# Reshaping a minibinder against a bacterial acetyltransferase

Our target is UDP-4-amino-4,6-dideoxy-N-acetyl-beta-L-altrosamine N-acetyltransferase: MGHYLMNNNSPRHISLIPILEVDSNIQSRVRDIRNEDAVRKWMYTDHFISEDEHLAWLDQLRIDSKQRVFVVLNEDNNPLGAVSVNALDRRHRKSDWAFYLTSTSRGGMGAALEFAFIDFVFDTLALEKLNCEVLEGNDSVVKLHKKFGFVEEGFRRSNIIKEGRRIGVHLLGLLNCEWRTSRQAIYDKYKSRFDQFTFSISFNRE

Our starting design is a 79-residue minibinder: MELSPEVRRLLRRFKRRQSRRNFLRLMRAAVREYGLIDFFEILRKEFGPENVRKFLRRFRRELQKSSEENRENQDPFIR

This is the structural model for those sequences.
Amino acid sequence: MGHYLMNNNSPRHISLIPILEVDSNIQSRVRDIRNEDAVRKWMYTDHFISEDEHLAWLDQLRIDSKQRVFVVLNEDNNPLGAVSVNALDRRHRKSDWAFYLTSTSRGGMGAALEFAFIDFVFDTLALEKLNCEVLEGNDSVVKLHKKFGFVEEGFRRSNIIKEGRRIGVHLLGLLNCEWRTSRQAIYDKYKSRFDQFTFSISFNRE
Amino acid sequence: MELSPEVRRLLRRFKRRQSRRNFLRLMRAAVREYGLIDFFEILRKEFGPENVRKFLRRFRRELQKSSEENRENQDPFIR
Repeated sequence: MGHYLMNNNSPRHISLIPILEVDSNIQSRVRDIRNEDAVRKWMYTDHFISEDEHLAWLDQLRIDSKQRVFVVLNEDNNPLGAVSVNALDRRHRKSDWAFYLTSTSRGGMGAALEFAFIDFVFDTLALEKLNCEVLEGNDSVVKLHKKFGFVEEGFRRSNIIKEGRRIGVHLLGLLNCEWRTSRQAIYDKYKSRFDQFTFSISFNRE
Repeated sequence: MELSPEVRRLLRRFKRRQSRRNFLRLMRAAVREYGLIDFFEILRKEFGPENVRKFLRRFRRELQKSSEENRENQDPFIR
């Protein structure tokens, strides 16, 4: 088998920065990624997000205490997507989460991001439960979540309308105690993929 | 988007006198009829982004309360 080349390339650094703290060019590019066909296909909405709607959404985020949205940025400060906690509930110590990545983002970054973000949610946000929803048909994302120990808790039949047809929604959840038990084994299993990246997450506890 | 007669009337009142009472009346009607994001879109079109930032500071408590009460407009995914 040819030459063995151990290459100690530095990991690619990925920054998660609140969308309200990045400049307007980056915010606009996040809308472009959100509107990519491969991304939009799996959202609740059917329509393209207009500039006016996006700006109004950013204004709403400024007063929403239950949502935190981060832009996923590479080392060149180019947005790769977004990740968020939604319906943040400090009384019950739970939240929903969601993410999307540009269709050109490859190389296992999505799995590494999920690992890092689950750690952030349970360690930094100190939550006890993390929930998510996945549209029927998006089997690769359901499979991805299950690799991290998410359990399918239900399926809401005919829950939304997409392009004139009703589709269901998978409901998944992960407990902090389950993550603490499985985290190391998951890391060890995917170490070669995860070690390609380092993450920093900017967060103001306010 | 075409505003209903009631929202248009309340918008005119708020334009004439930008009191907390007139904001609340406009906000409650517009959010009920269109939702919170569309309300911000209306404000941006009518007053421009600088004035919307002023409204966000001045009426923050009222807007935050409306956000908490308007659960049917919450998207479980990132908008």

Let's begin with the site. One part is a target helix, where acidic D52, E53 and D59 and basic R62 sit among L55, A56, W57, Q60 and I63, followed by a loop carrying D64 and K66. The binder lays its third and fourth helices against this stretch. The binder's tail reaches toward the other part, which includes target Y44 in a loop and A82, S84, Y100 and E133 in strands.

All the structures and binding effects here are computed, and none has been measured. In each round, we take the best design so far, apply a swap or a pair of swaps, and compare the result with it.

## Round 1: F40→Q

We start with F40→Q in the binder's third helix, and predicted affinity falls sharply. The phenylalanine rests against target A56, D59, Q60 and I63, whereas the glutamine version has no reliable placement on the target. A polar amide is probably a poor substitute for a broad ring covering the nonpolar parts of that helix. We keep F40.

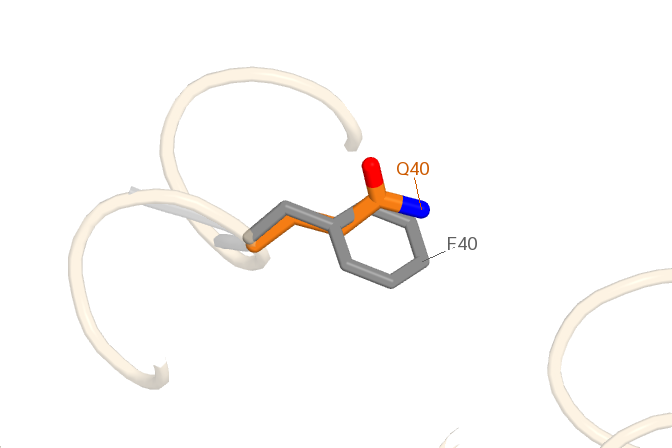
Binder F40→Q, with the old binder laid onto the new pose; in close-ups the old side chain is gray, the new one orange and any target residues blue. Dashes in these pictures mark polar contacts in a single prediction; the text goes by what most predictions agree on, which may be fewer bonds.

## Round 2: E68→R

Next comes E68→R in the binder's fourth helix, which is expected to reduce affinity greatly. The glutamate only grazes target K66, yet after the swap the binder's position is uncertain. Putting a positive charge near that lysine may cause repulsion, although so faint a contact hardly explains so large a loss. E68 stays.

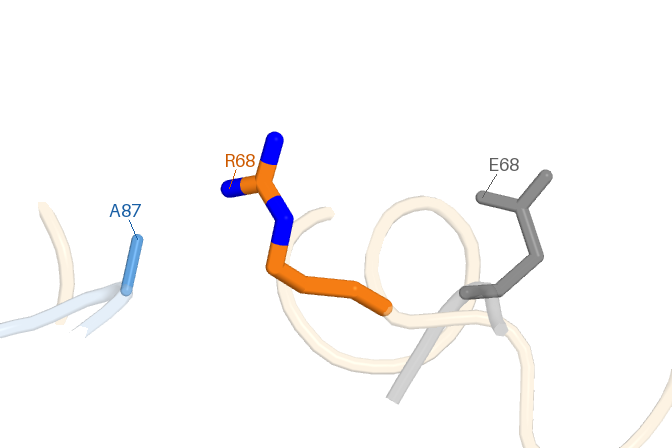
Binder E68→R with target A87, the old binder laid onto the new pose.

## Round 3: E68→Y

At the same binder position, E68→Y underperforms badly in silico. Again we go from a glancing contact with target K66 to no trustworthy pose. Tyrosine is neutral, so added positive charge cannot account for both results. What the swaps share is removal of the acid, which suggests that the glutamate itself is useful, and we retain it.

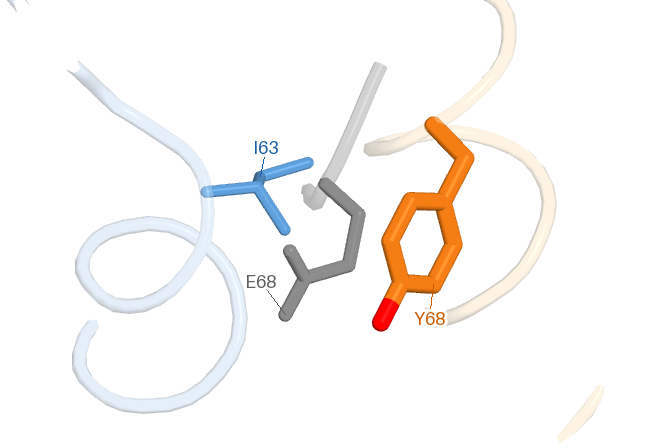
Binder E68→Y with target I63, the old binder overlaid on the new pose.

## Round 4: E41→R

With E41→R in the binder's third helix, predicted affinity rises. The glutamate sits against target D52, placing one negative charge beside another. Arginine forms a salt bridge with D52 and also lies against target E53 and A56, while binder L56 gains contact with target R62. The likely lesson is that repulsion has become attraction at this acidic end of the helix. We carry R41 forward.

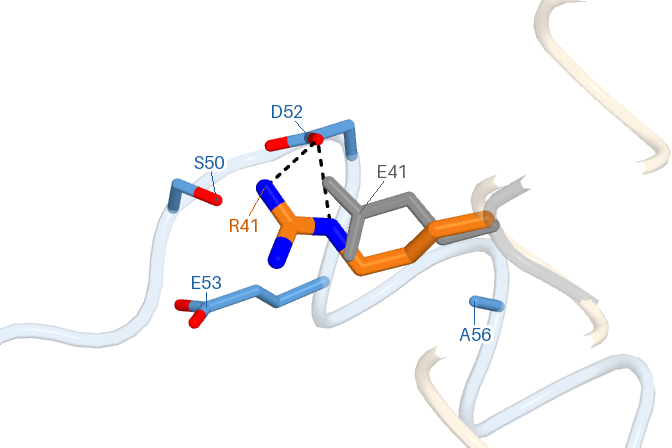
Binder E41→R with target S50, D52, E53 and A56.

## Round 5: R53→Y

The swap R53→Y, in the binder's fourth helix, leaves predicted affinity about the same. Here the arginine has no stable partner, and tyrosine settles against target R62. Meanwhile, binder R44 loses touch with target A56, and binder L56 with target D59. The gain and losses may cancel, and the best design so far keeps R53.

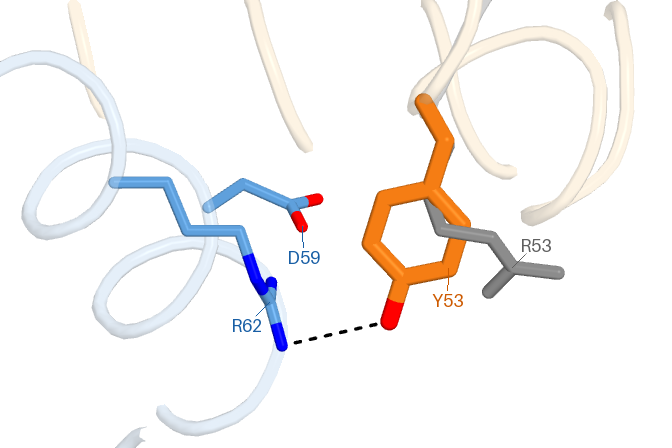
Binder R53→Y with target D59 and R62.

## Round 6: Q64→R

Further along that binder helix we try Q64→R, and the modelled interface holds level. Glutamine leans on target I63. Arginine preserves that contact, adds a hydrogen bond to the I63 backbone and reaches target S65, but binder L56 parts from target R62. Notice that a new hydrogen bond need not bring a net benefit. We stay with Q64.

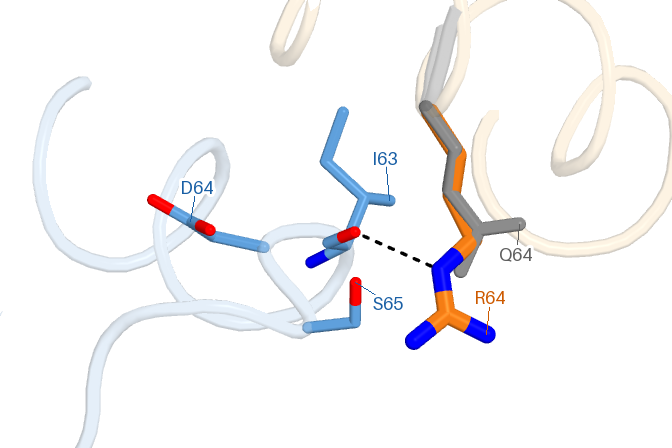
Binder Q64→R with target I63, D64 and S65.

## Round 7: R79→W

At the tip of the binder's tail, R79→W makes little difference to predicted binding. In the best design so far, R79 lies against target Y44, shares a backbone hydrogen bond with it and forms a salt bridge with target E133. Tryptophan instead meets the hydrophobic target residues I49 and W57.

The rest of the tail adjusts too: binder D75, F77 and I78 lose their respective contacts with target Q67, E53 and S84. The tail seems to trade one arrangement for another of similar worth, and R79 remains.

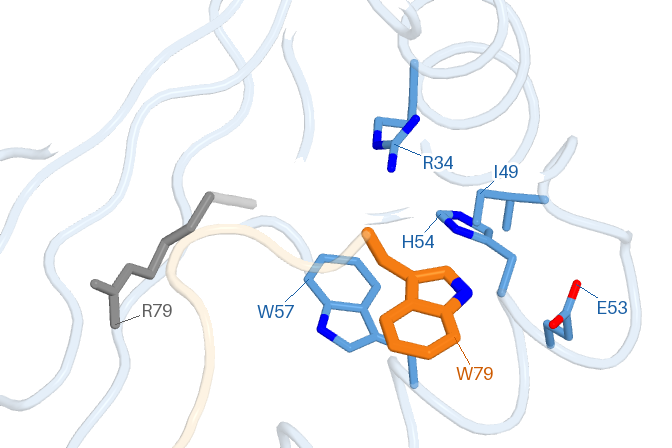
Binder R79→W with target R34, I49, E53, H54 and W57, the old binder laid onto the new pose.

## Round 8: R44→L and V52→L

Now we pair R44→L in the binder's third helix with V52→L in its fourth, and the modelled interface deteriorates severely. R44 forms a salt bridge with target D59 and rests on target L55 and A56, while V52 only brushes D59. With both leucines, the binder cannot be placed with confidence. Losing the salt bridge is a plausible cause, but so is crowding at binder position 52, and we cannot separate them. Neither swap is kept.

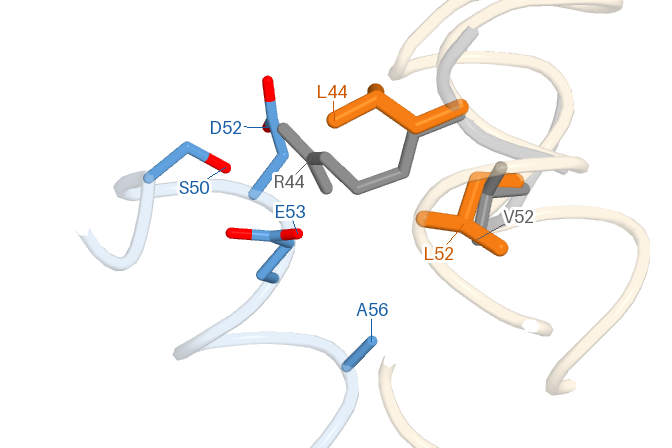
Binder R44→L and V52→L with target S50, D52, E53 and A56, the old binder overlaid on the new pose.

## Round 9: S67→R

In the binder's fourth helix, S67→R is predicted to boost binding. The short serine scarcely reaches target Q60, I63 and D64. Arginine lies along these residues and forms a salt bridge with D64. Its length and charge probably both help, since the carbon chain can cover surface while the tip meets the acid. R67 joins the best design so far.

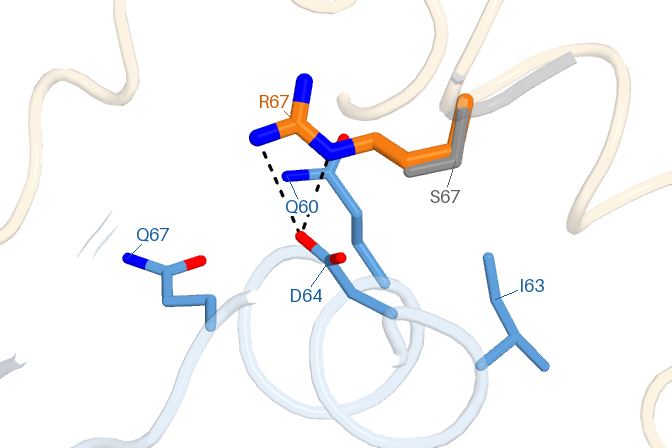
Binder S67→R with target Q60, I63, D64 and Q67.

## Round 10: R41→N and R79→M

Together, R41→N in the binder's third helix and R79→M in its tail are predicted to diminish binding drastically. Beforehand, R41 has its salt bridge with target D52, and R79 has one with target E133 as well as hydrogen bonds to target Y44. Afterward, no dependable pose emerges. Neutral side chains cannot supply those charge pairs, which may explain the loss, but this round does not apportion the blame. Both arginines stay.

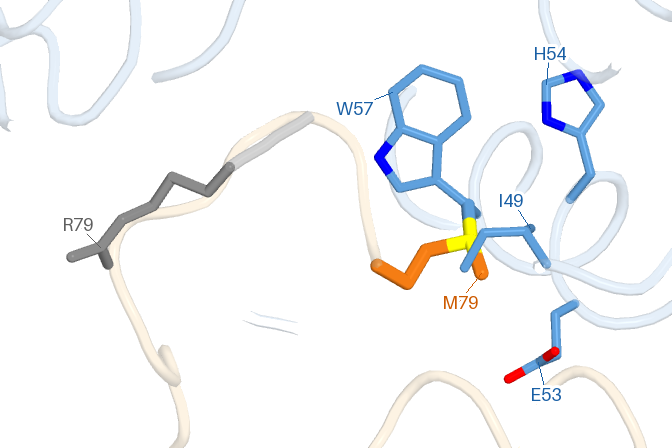
Binder R79→M with target I49, E53, H54 and W57, the old binder laid onto the new pose.

## Round 11: R53→E

Returning to the binder's fourth helix, we make R53→E, and predicted affinity falls. By now R53 sits against target R62, positive beside positive, and glutamate turns that into a salt bridge. However, binder R44 loses target A56, binder L56 loses target R62, and binder R71 gives up its salt bridge with target D64. Those losses may outweigh the local gain, so a charge pair has to be judged with its surroundings. We set this swap aside.

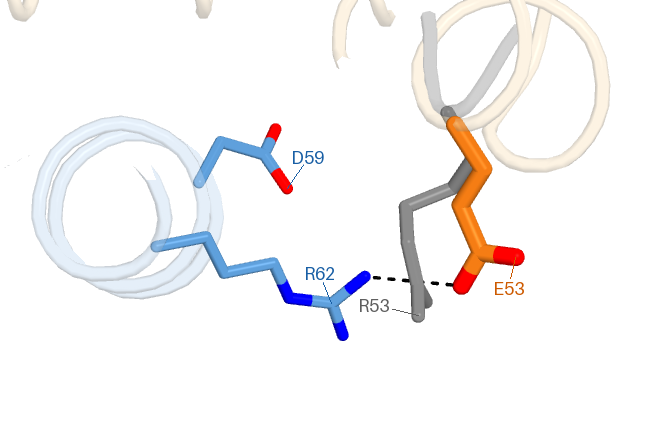
Binder R53→E with target D59 and R62.

## Round 12: Y34→H and R53→Y

Combining Y34→H in the binder's second helix with R53→Y in its fourth is expected to enhance affinity. Neither residue at position 34 makes lasting contact with the target. At position 53, tyrosine keeps the contact with target R62 and removes the like charge, although binder R44 loses target A56.

Relief of repulsion is a tempting explanation. Remember, though, that R53→Y alone changes little in round 5, where R53 has no stable partner. The difference could lie in that changed context or in an indirect effect of H34, so we credit the pair and carry both forward.

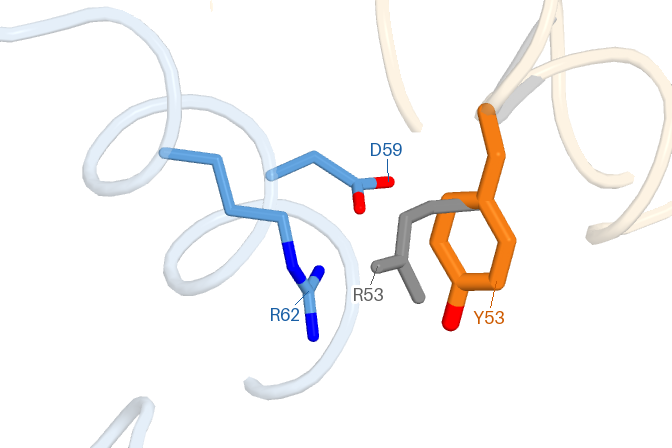
Binder R53→Y alongside target D59 and R62.

## Round 13: D75→I

In the binder's tail, D75→I underperforms in silico. Aspartate makes hydrogen bonds to target W57 and Q67, whereas isoleucine finds no consistent partner. Binder F77 also loses its backbone hydrogen bond to target R34, and binder R67 its contact with target I63. The aspartate probably helps pin the tail through polar bonds that a hydrocarbon side chain cannot make. We keep D75.

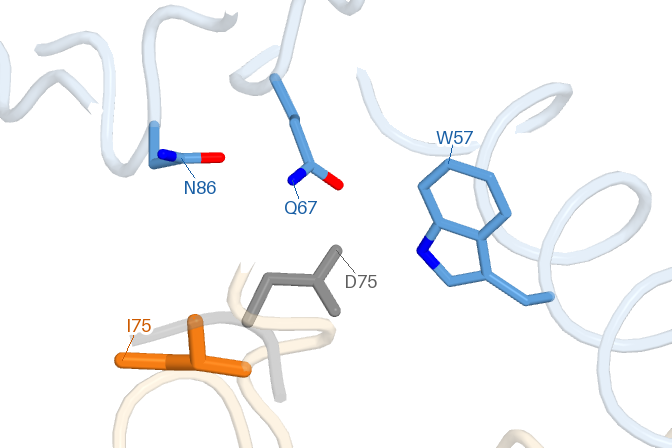
Binder D75→I with target W57, Q67 and N86.

## Round 14: E68→W

With E68→W in the binder's fourth helix, the modelled interface deteriorates greatly. The glutamate now forms a salt bridge with target K66, despite lying near acidic target D64. Tryptophan still touches K66 but cannot pair with its charge. In addition, binder R67 loses target I63, and binder R71 loses its salt bridge with target D64. Taken with the arginine and tyrosine results, this suggests that position 68 needs its negative charge. E68 is retained.

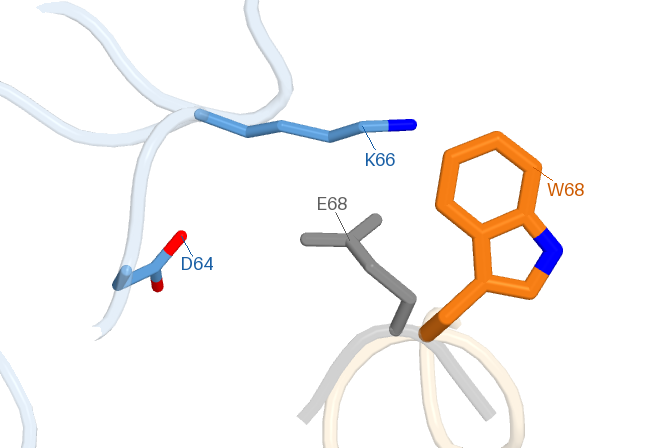
Binder E68→W with target D64 and K66.

## Round 15: R41→N

Here R41→N is made alone in the binder's third helix, and predicted affinity falls steeply. Asparagine still touches target D52, but the salt bridge and the contacts with target E53 and A56 disappear. Binder L56 also loses target D59. Asparagine presumably lacks both the reach and the charge for this patch. This swap could thus be enough to explain round 10, though the effect of R79→M alone remains unknown. We keep R41.

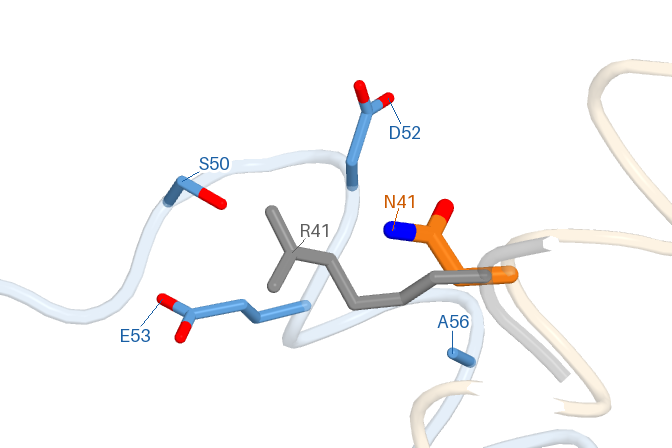
Binder R41→N with target S50, D52, E53 and A56.

## What this target wants

The best design overall carries Y34→H, E41→R, R53→Y and S67→R. It far outperforms the start in silico, and its interface is predicted with confidence.

Here is its sequence: MELSPEVRRLLRRFKRRQSRRNFLRLMRAAVREHGLIDFFRILRKEFGPENVYKFLRRFRRELQKSREENRENQDPFIR

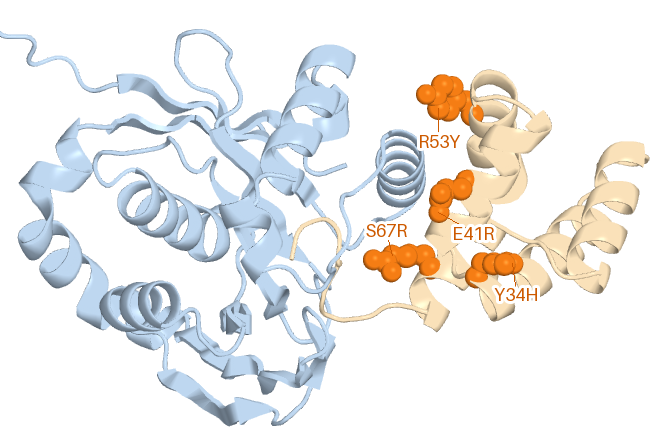
The whole final complex, with the target pale blue, the binder pale orange and the side chains that differ from the start as orange spheres.

The predictions favor a nonpolar center bordered by matching charges. In the center, binder L36, I37, F40, L56 and L63 cover the target helix around A56, Q60 and I63. Only F40 is tested, and its ring is strongly preferred to glutamine.

Around that center, they favor long, positive side chains at binder positions 41 and 67, facing target D52 and D64, and an acid at position 68, facing target K66. Binder R44 pairs with target D59 and looks worth keeping, though it is never changed alone. Tyrosine at binder position 53 suits target R62, with a benefit seen only alongside H34. In the binder's tail, the predictions favor the hydrogen-bonding D75, while position 79 accepts arginine or tryptophan. Binder position 64 likewise tolerates glutamine or arginine.

They argue against an acid or a short amide at binder position 41, a basic or aromatic residue at 68, isoleucine at 75, and leucines together at 44 and 52. They also disfavor glutamate at binder position 53, where a new salt bridge comes with lost contacts elsewhere in the interface.